# Mutating a nanobody against a Rieske domain protein

The starting design is a 118-residue nanobody that sits against the strands and loops of its target, a Rieske domain-containing protein from Gammaproteobacteria. Every structure and binding outcome here is a prediction from modelling, not a measurement.

Target: MAFHGLIRLDQLYDGYRGVFRIGREEILLLQQEGRVYLLDNRCPHQGFPLDRGTLRGERLICPRHGFAFHIERGDCFQASSCSLRIWSVAYQGSVIGVEF

Starting nanobody: QVQLQESGGGLVQAGGSLRLSCAASAALSRFPAMGWYRQAPGKERAAAAAANRDGSTFAADSVKGRFTISRDNAKNTVYLQMNSLKPEDTAVYYCAALKVRGLLYFYWGQGTQVTVSS

Numbering runs sequentially along each chain, without an antibody scheme. The binder's P32, A33 and L98 gather around target Y91, to which binder N52 hydrogen-bonds. In CDR3, G102 and L104 form backbone hydrogen bonds with target V89 and V36, while framework residue A47 rests against target D10.

Each mutant alters the binder and is compared with the template, the best design so far.

## N to Y at position 52

Q: Does N to Y at position 52 damage binding?

A: It does; predicted binding suffers badly. In CDR2, N52 hydrogen-bonds to target Y91, whereas the mutant cannot be placed reliably. A bulky ring may not fit here.

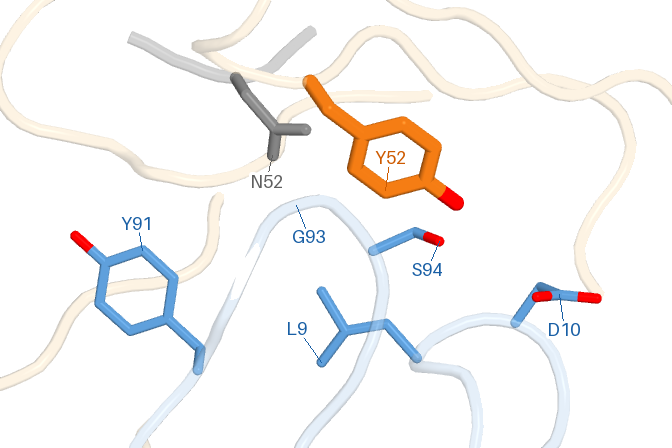
N to Y at position 52 near target Y91, G93 and S94, with the old side chain gray, the new one orange and target residues blue. Here and below, any dashes link polar atoms that lie close in one sampled model; the text goes by what most predictions agree on, which may be fewer bonds.

## N to K at position 52

Q: Does N to K at position 52 reduce the binder's hold?

A: Yes, the predicted hold is greatly reduced, and the pose becomes uncertain. Lysine can donate hydrogen bonds, but its length and charge probably make it a poor substitute beside target Y91.

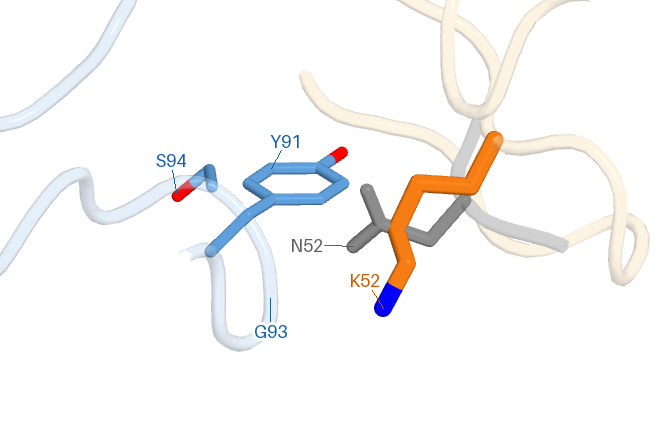
N to K at position 52, with target Y91, G93 and S94.

## L to N at position 98

Q: Would L to N at position 98 mature affinity?

A: No, it sharply erodes predicted affinity. L98 in CDR3 lies against target Y91, and the mutant finds no dependable pose. A polar amide likely covers that ring less favorably than leucine.

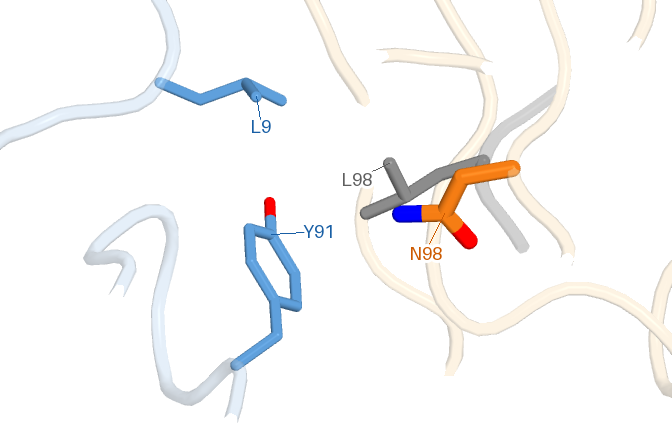
L to N at position 98, overlaid on the template's pose, with target L9 and Y91.

## P to L at position 32

Q: Is the interaction likely to be reinforced by P to L at position 32?

A: No, it is predicted to be undermined. P32 in CDR1 touches target Y91, but leucine leaves the placement unresolved. Its longer side chain may crowd the ring.

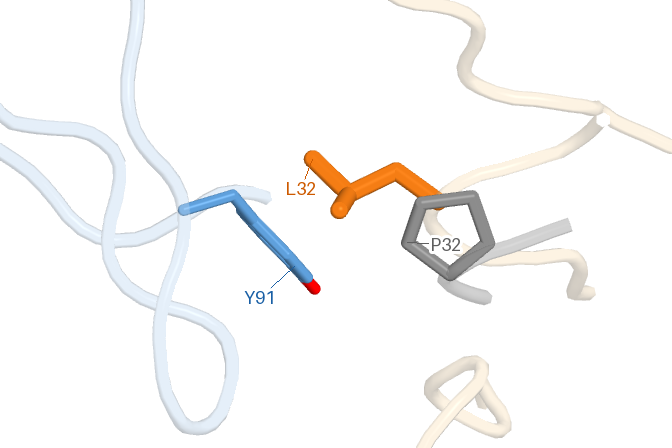
P to L at position 32, beside target Y91.

## F to Y at position 58

Q: What is the call on F to Y at position 58: keep, cut or indifferent?

A: Cut; predicted binding worsens. F58 in CDR2 covers target L9, D10 and S94, while the mutant's pose is unreliable. The added hydroxyl may bring unwelcome bulk or polarity.

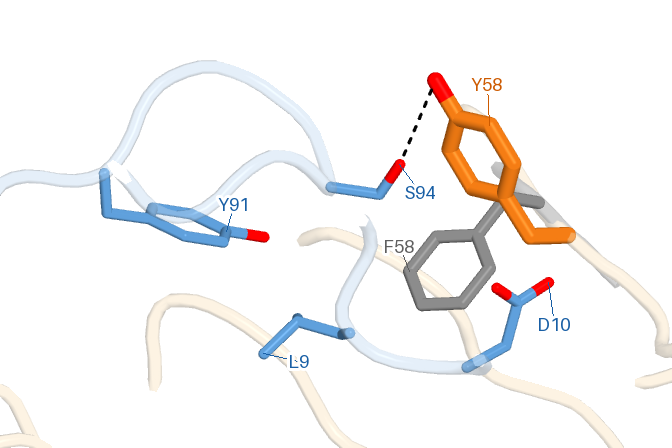
F to Y at position 58, with target L9, D10, Y91 and S94.

## Y to A at position 105

Q: What does Y to A at position 105 do to affinity?

A: It lowers predicted affinity. Y105 in CDR3 leans on target R35, and with alanine no clear pose emerges. Removing the ring probably costs useful surface beside the arginine.

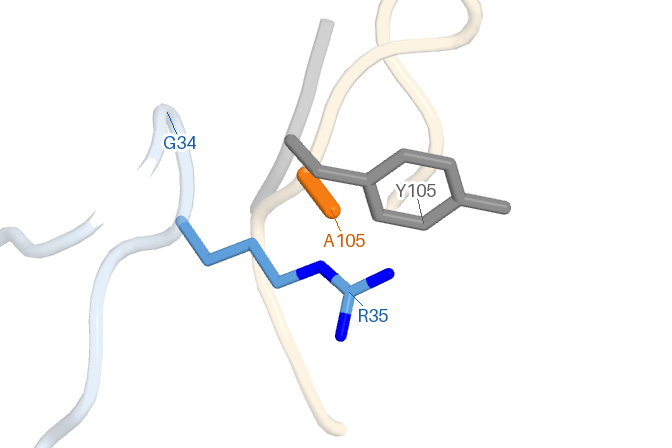
Y to A at position 105, with target G34 and R35.

## V to G at position 100

Q: Does V to G at position 100 damage binding?

A: It does; predicted binding suffers and the pose is in doubt. V100 only grazes target V89 and Y91, so contacts explain little. Glycine may make CDR3 too flexible.

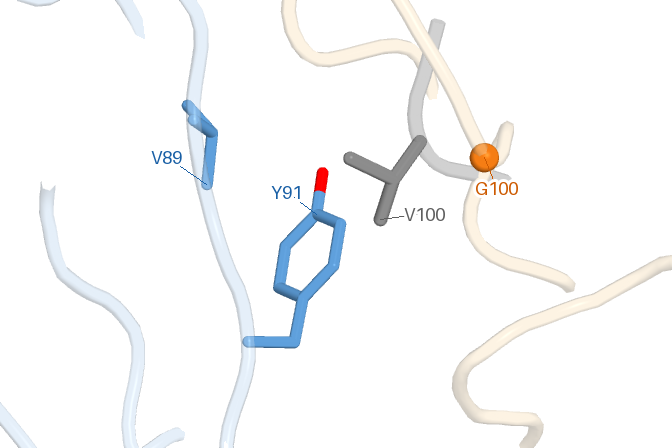
V to G at position 100, with target V89 and Y91.

## N to Q at position 52

Q: Does N to Q at position 52 loosen the binder's hold?

A: Yes, the predicted hold is reduced, with no trustworthy pose. Glutamine keeps the amide but adds a carbon, suggesting that the bond to target Y91 needs a particular reach.

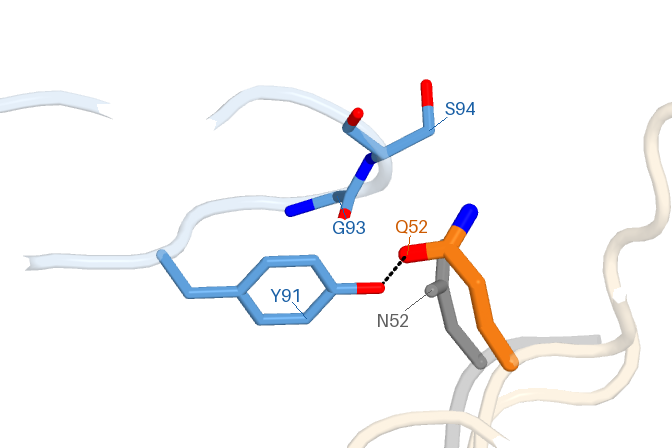
Target Y91, G93 and S94 around N to Q at position 52.

## N to D at position 52

Q: Would N to D at position 52 count as affinity maturation?

A: No, it erodes predicted affinity and leaves the pose uncertain. Aspartate matches asparagine's size but is charged and cannot donate a side-chain hydrogen bond. The site by target Y91 seems to need both short length and neutrality.

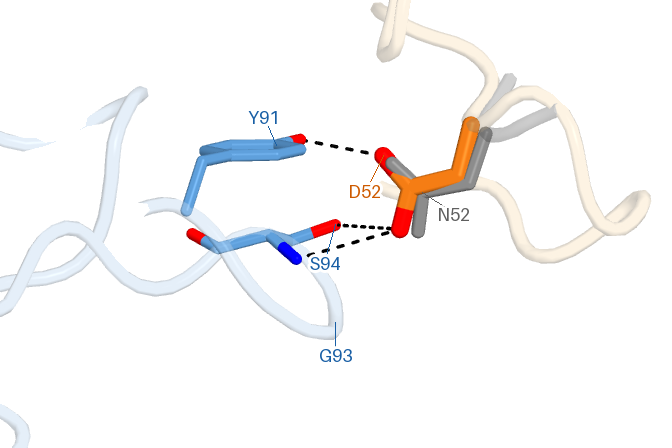
N to D at position 52, near target Y91, G93 and S94.

## L to I at position 103

Q: Is L to I at position 103 likely to reinforce the interaction?

A: Yes, it is predicted to be greatly reinforced. L103 in CDR3 contacts target Y37 and E72; isoleucine keeps both and adds R35. Binder V100 also settles against target V89. Branching near the backbone favors an extended chain, which may steady the neighboring backbone bonds. This mutant becomes the template.

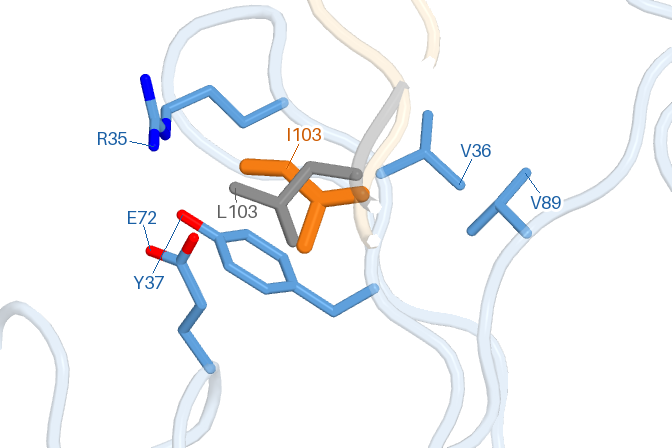
L to I at position 103, with target R35, Y37, E72 and V89.

## Y to F at position 105

Q: Keep, cut or indifferent on Y to F at position 105?

A: Indifferent; predicted binding is about flat, so tyrosine stays. Phenylalanine only brushes target G34 and R35, but binder L98 gains contact with target L9, and binder L104 with target Y91. These shifts may offset each other, and the hydroxyl appears dispensable.

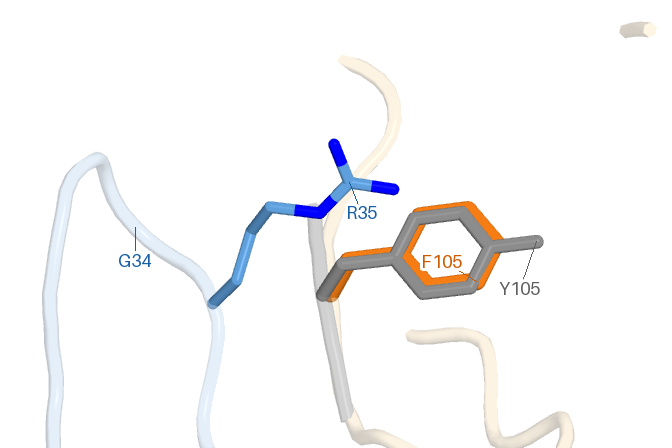
Y to F at position 105, with target G34 and R35.

## L to Q at position 104

Q: What does L to Q at position 104 do to affinity?

A: It lowers predicted affinity steeply. Besides its backbone bond, L104 nestles among target V36, V89 and I96. The mutant has no convincing pose, plausibly because an amide is costly to bury in this hydrophobic patch.

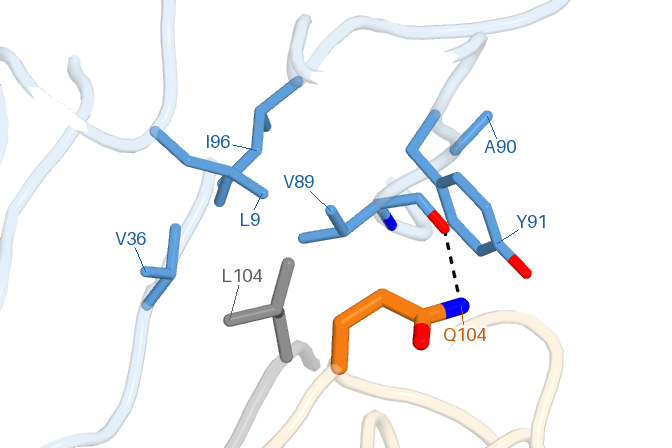
L to Q at position 104, with target V36, V89 and I96.

## P to V at position 32

Q: Does P to V at position 32 damage binding?

A: It doesn't; predicted binding improves. Valine keeps the contact with target Y91. Elsewhere, binder L98 reaches target L9, and binder F106 gains a backbone hydrogen bond to target G34. Compact valine may fit where leucine, tried on the earlier template, does not. The template now carries V32 and I103.

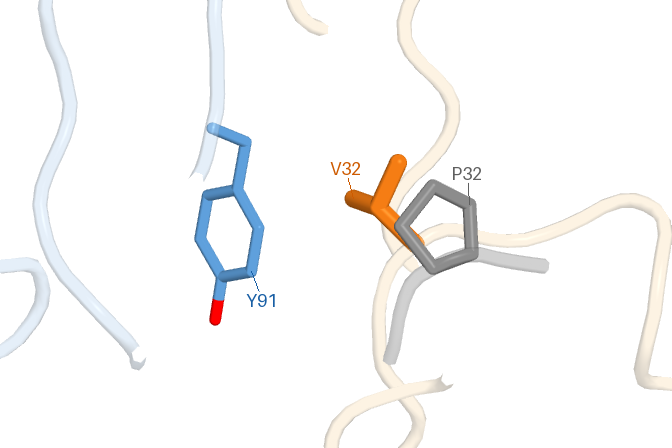
P to V at position 32, beside target Y91.

## L to N at position 104

Q: Does L to N at position 104 reduce the binder's hold?

A: Yes, the predicted hold is far weaker. In this template L104 both touches and backbone-bonds to target V36, but the mutant's placement is unclear. As with glutamine, polarity seems ill suited here.

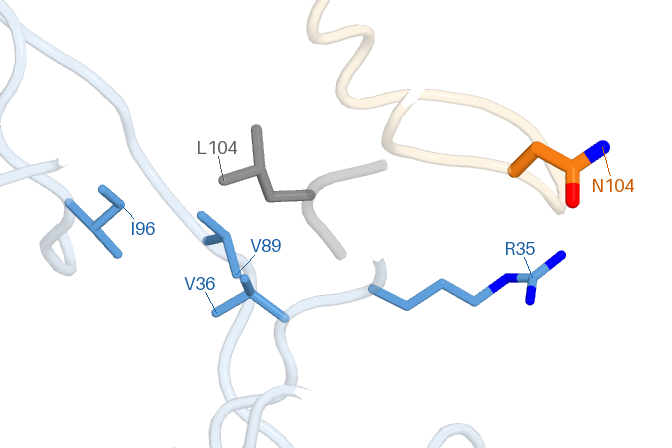
L to N at position 104, overlaid on the template's pose, with target V36, V89 and I96.

## I to Y at position 103

Q: Would I to Y at position 103 mature affinity?

A: No, it erodes predicted affinity. Tyrosine retains the contacts with target R35, Y37 and E72 and even hydrogen-bonds to R35, so contacts don't explain the loss. Isoleucine's shape may matter more than an extra bond.

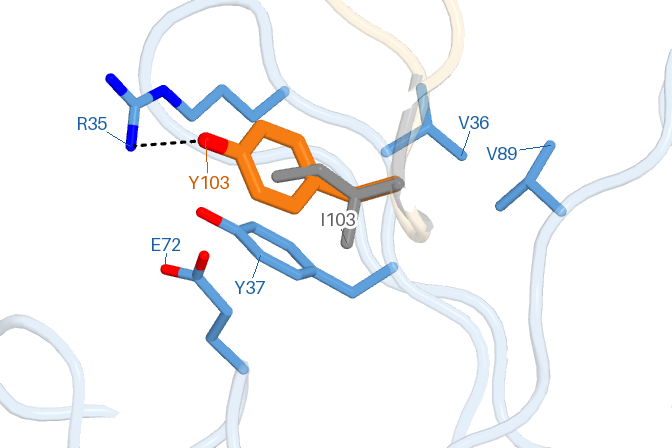
I to Y at position 103, with target R35, Y37 and E72.

## S to H at position 56

Q: Is S to H at position 56 likely to reinforce the interaction?

A: No, it is predicted to be severely undermined. S56 in CDR2 skims target G93, whereas histidine makes no lasting contact, and binder L98 loses touch with target Y91. The larger residue may shift the binder's seating.

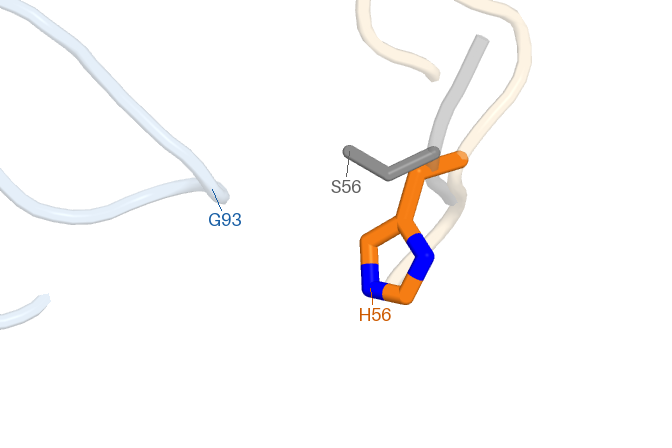
S to H at position 56, near target G93.

## Y to D at position 105

Q: What is the call on Y to D at position 105?

A: Cut; predicted binding worsens, although aspartate stays against target R35 and adds a salt bridge to it. Taken with alanine and phenylalanine, this suggests that a ring is worth more here than a complementary charge.

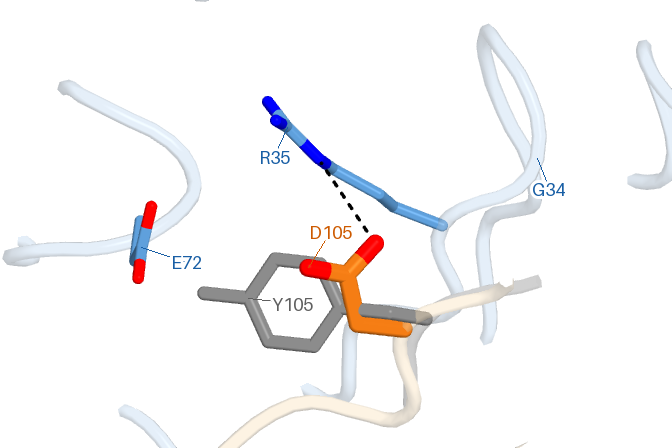
Y to D at position 105, with target G34, R35 and E72.

## F to I at position 106

Q: What does F to I at position 106 do to affinity?

A: It raises predicted affinity. Isoleucine gives up this CDR3 position's contact with target L9 but keeps both the contact and the backbone bond with target G34. Framework residues E44 and A47 now meet target Y13 and L9, respectively, perhaps because the smaller side chain allows a closer approach. I106 joins the template.

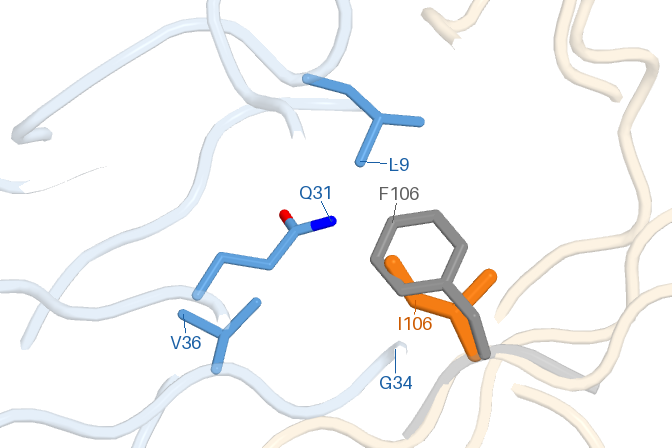
F to I at position 106, with target L9, Q31, G34 and V36.

## F to K at position 58

Q: Does F to K at position 58 damage binding?

A: It does; predicted binding suffers heavily. F58 here rests against target D10 and S94, and the mutant cannot be positioned with confidence. Although lysine could pair with D10, this spot seems to prefer a plain nonpolar ring.

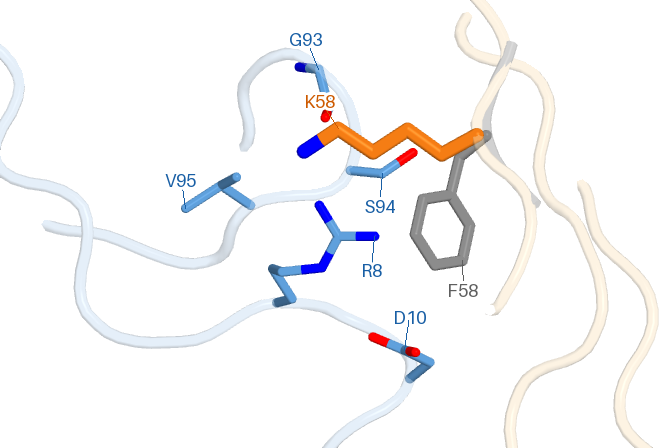
F to K at position 58, overlaid on the template's pose, with target R8, D10 and S94.

## The resulting design

The best design carries P to V at position 32, L to I at position 103 and F to I at position 106. It is predicted to bind far better than the start, with a confidently modelled interface.

Final nanobody: QVQLQESGGGLVQAGGSLRLSCAASAALSRFVAMGWYRQAPGKERAAAAAANRDGSTFAADSVKGRFTISRDNAKNTVYLQMNSLKPEDTAVYYCAALKVRGILYIYWGQGTQVTVSS

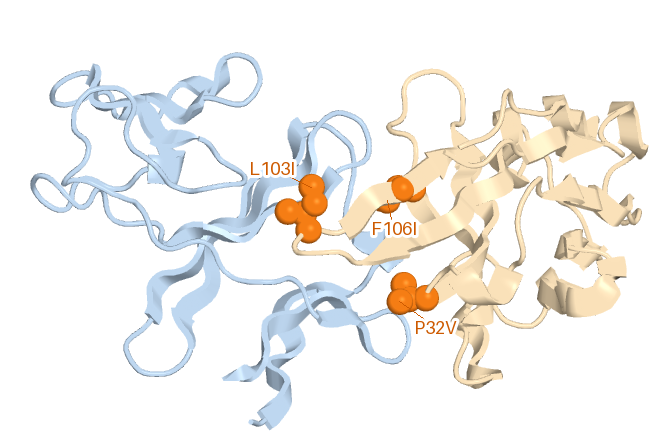
The whole final complex, with the target pale blue, the binder pale orange and side chains that differ from the start as orange spheres.

## What this target wants

The predictions favor a CDR3 whose backbone bonds to target V89, V36 and G34 through binder positions 102, 104 and 106. Along that stretch they prefer isoleucine at 103 and 106, hydrophobic leucine at 104 and an aromatic ring at 105 beside target R35.

Around target Y91, they favor compact valine at binder position 32, leucine at 98 and a short, neutral asparagine at 52, which in the final model also hydrogen-bonds to target S94. Phenylalanine suits position 58, against target D10 and S94.

They disfavor polar amides at 98 and 104, longer or charged residues at 52, tyrosine or lysine at 58, histidine at 56 and glycine at 100. An added hydrogen bond or salt bridge does not ensure better predicted binding; the gains here all come from modest changes in nonpolar shape.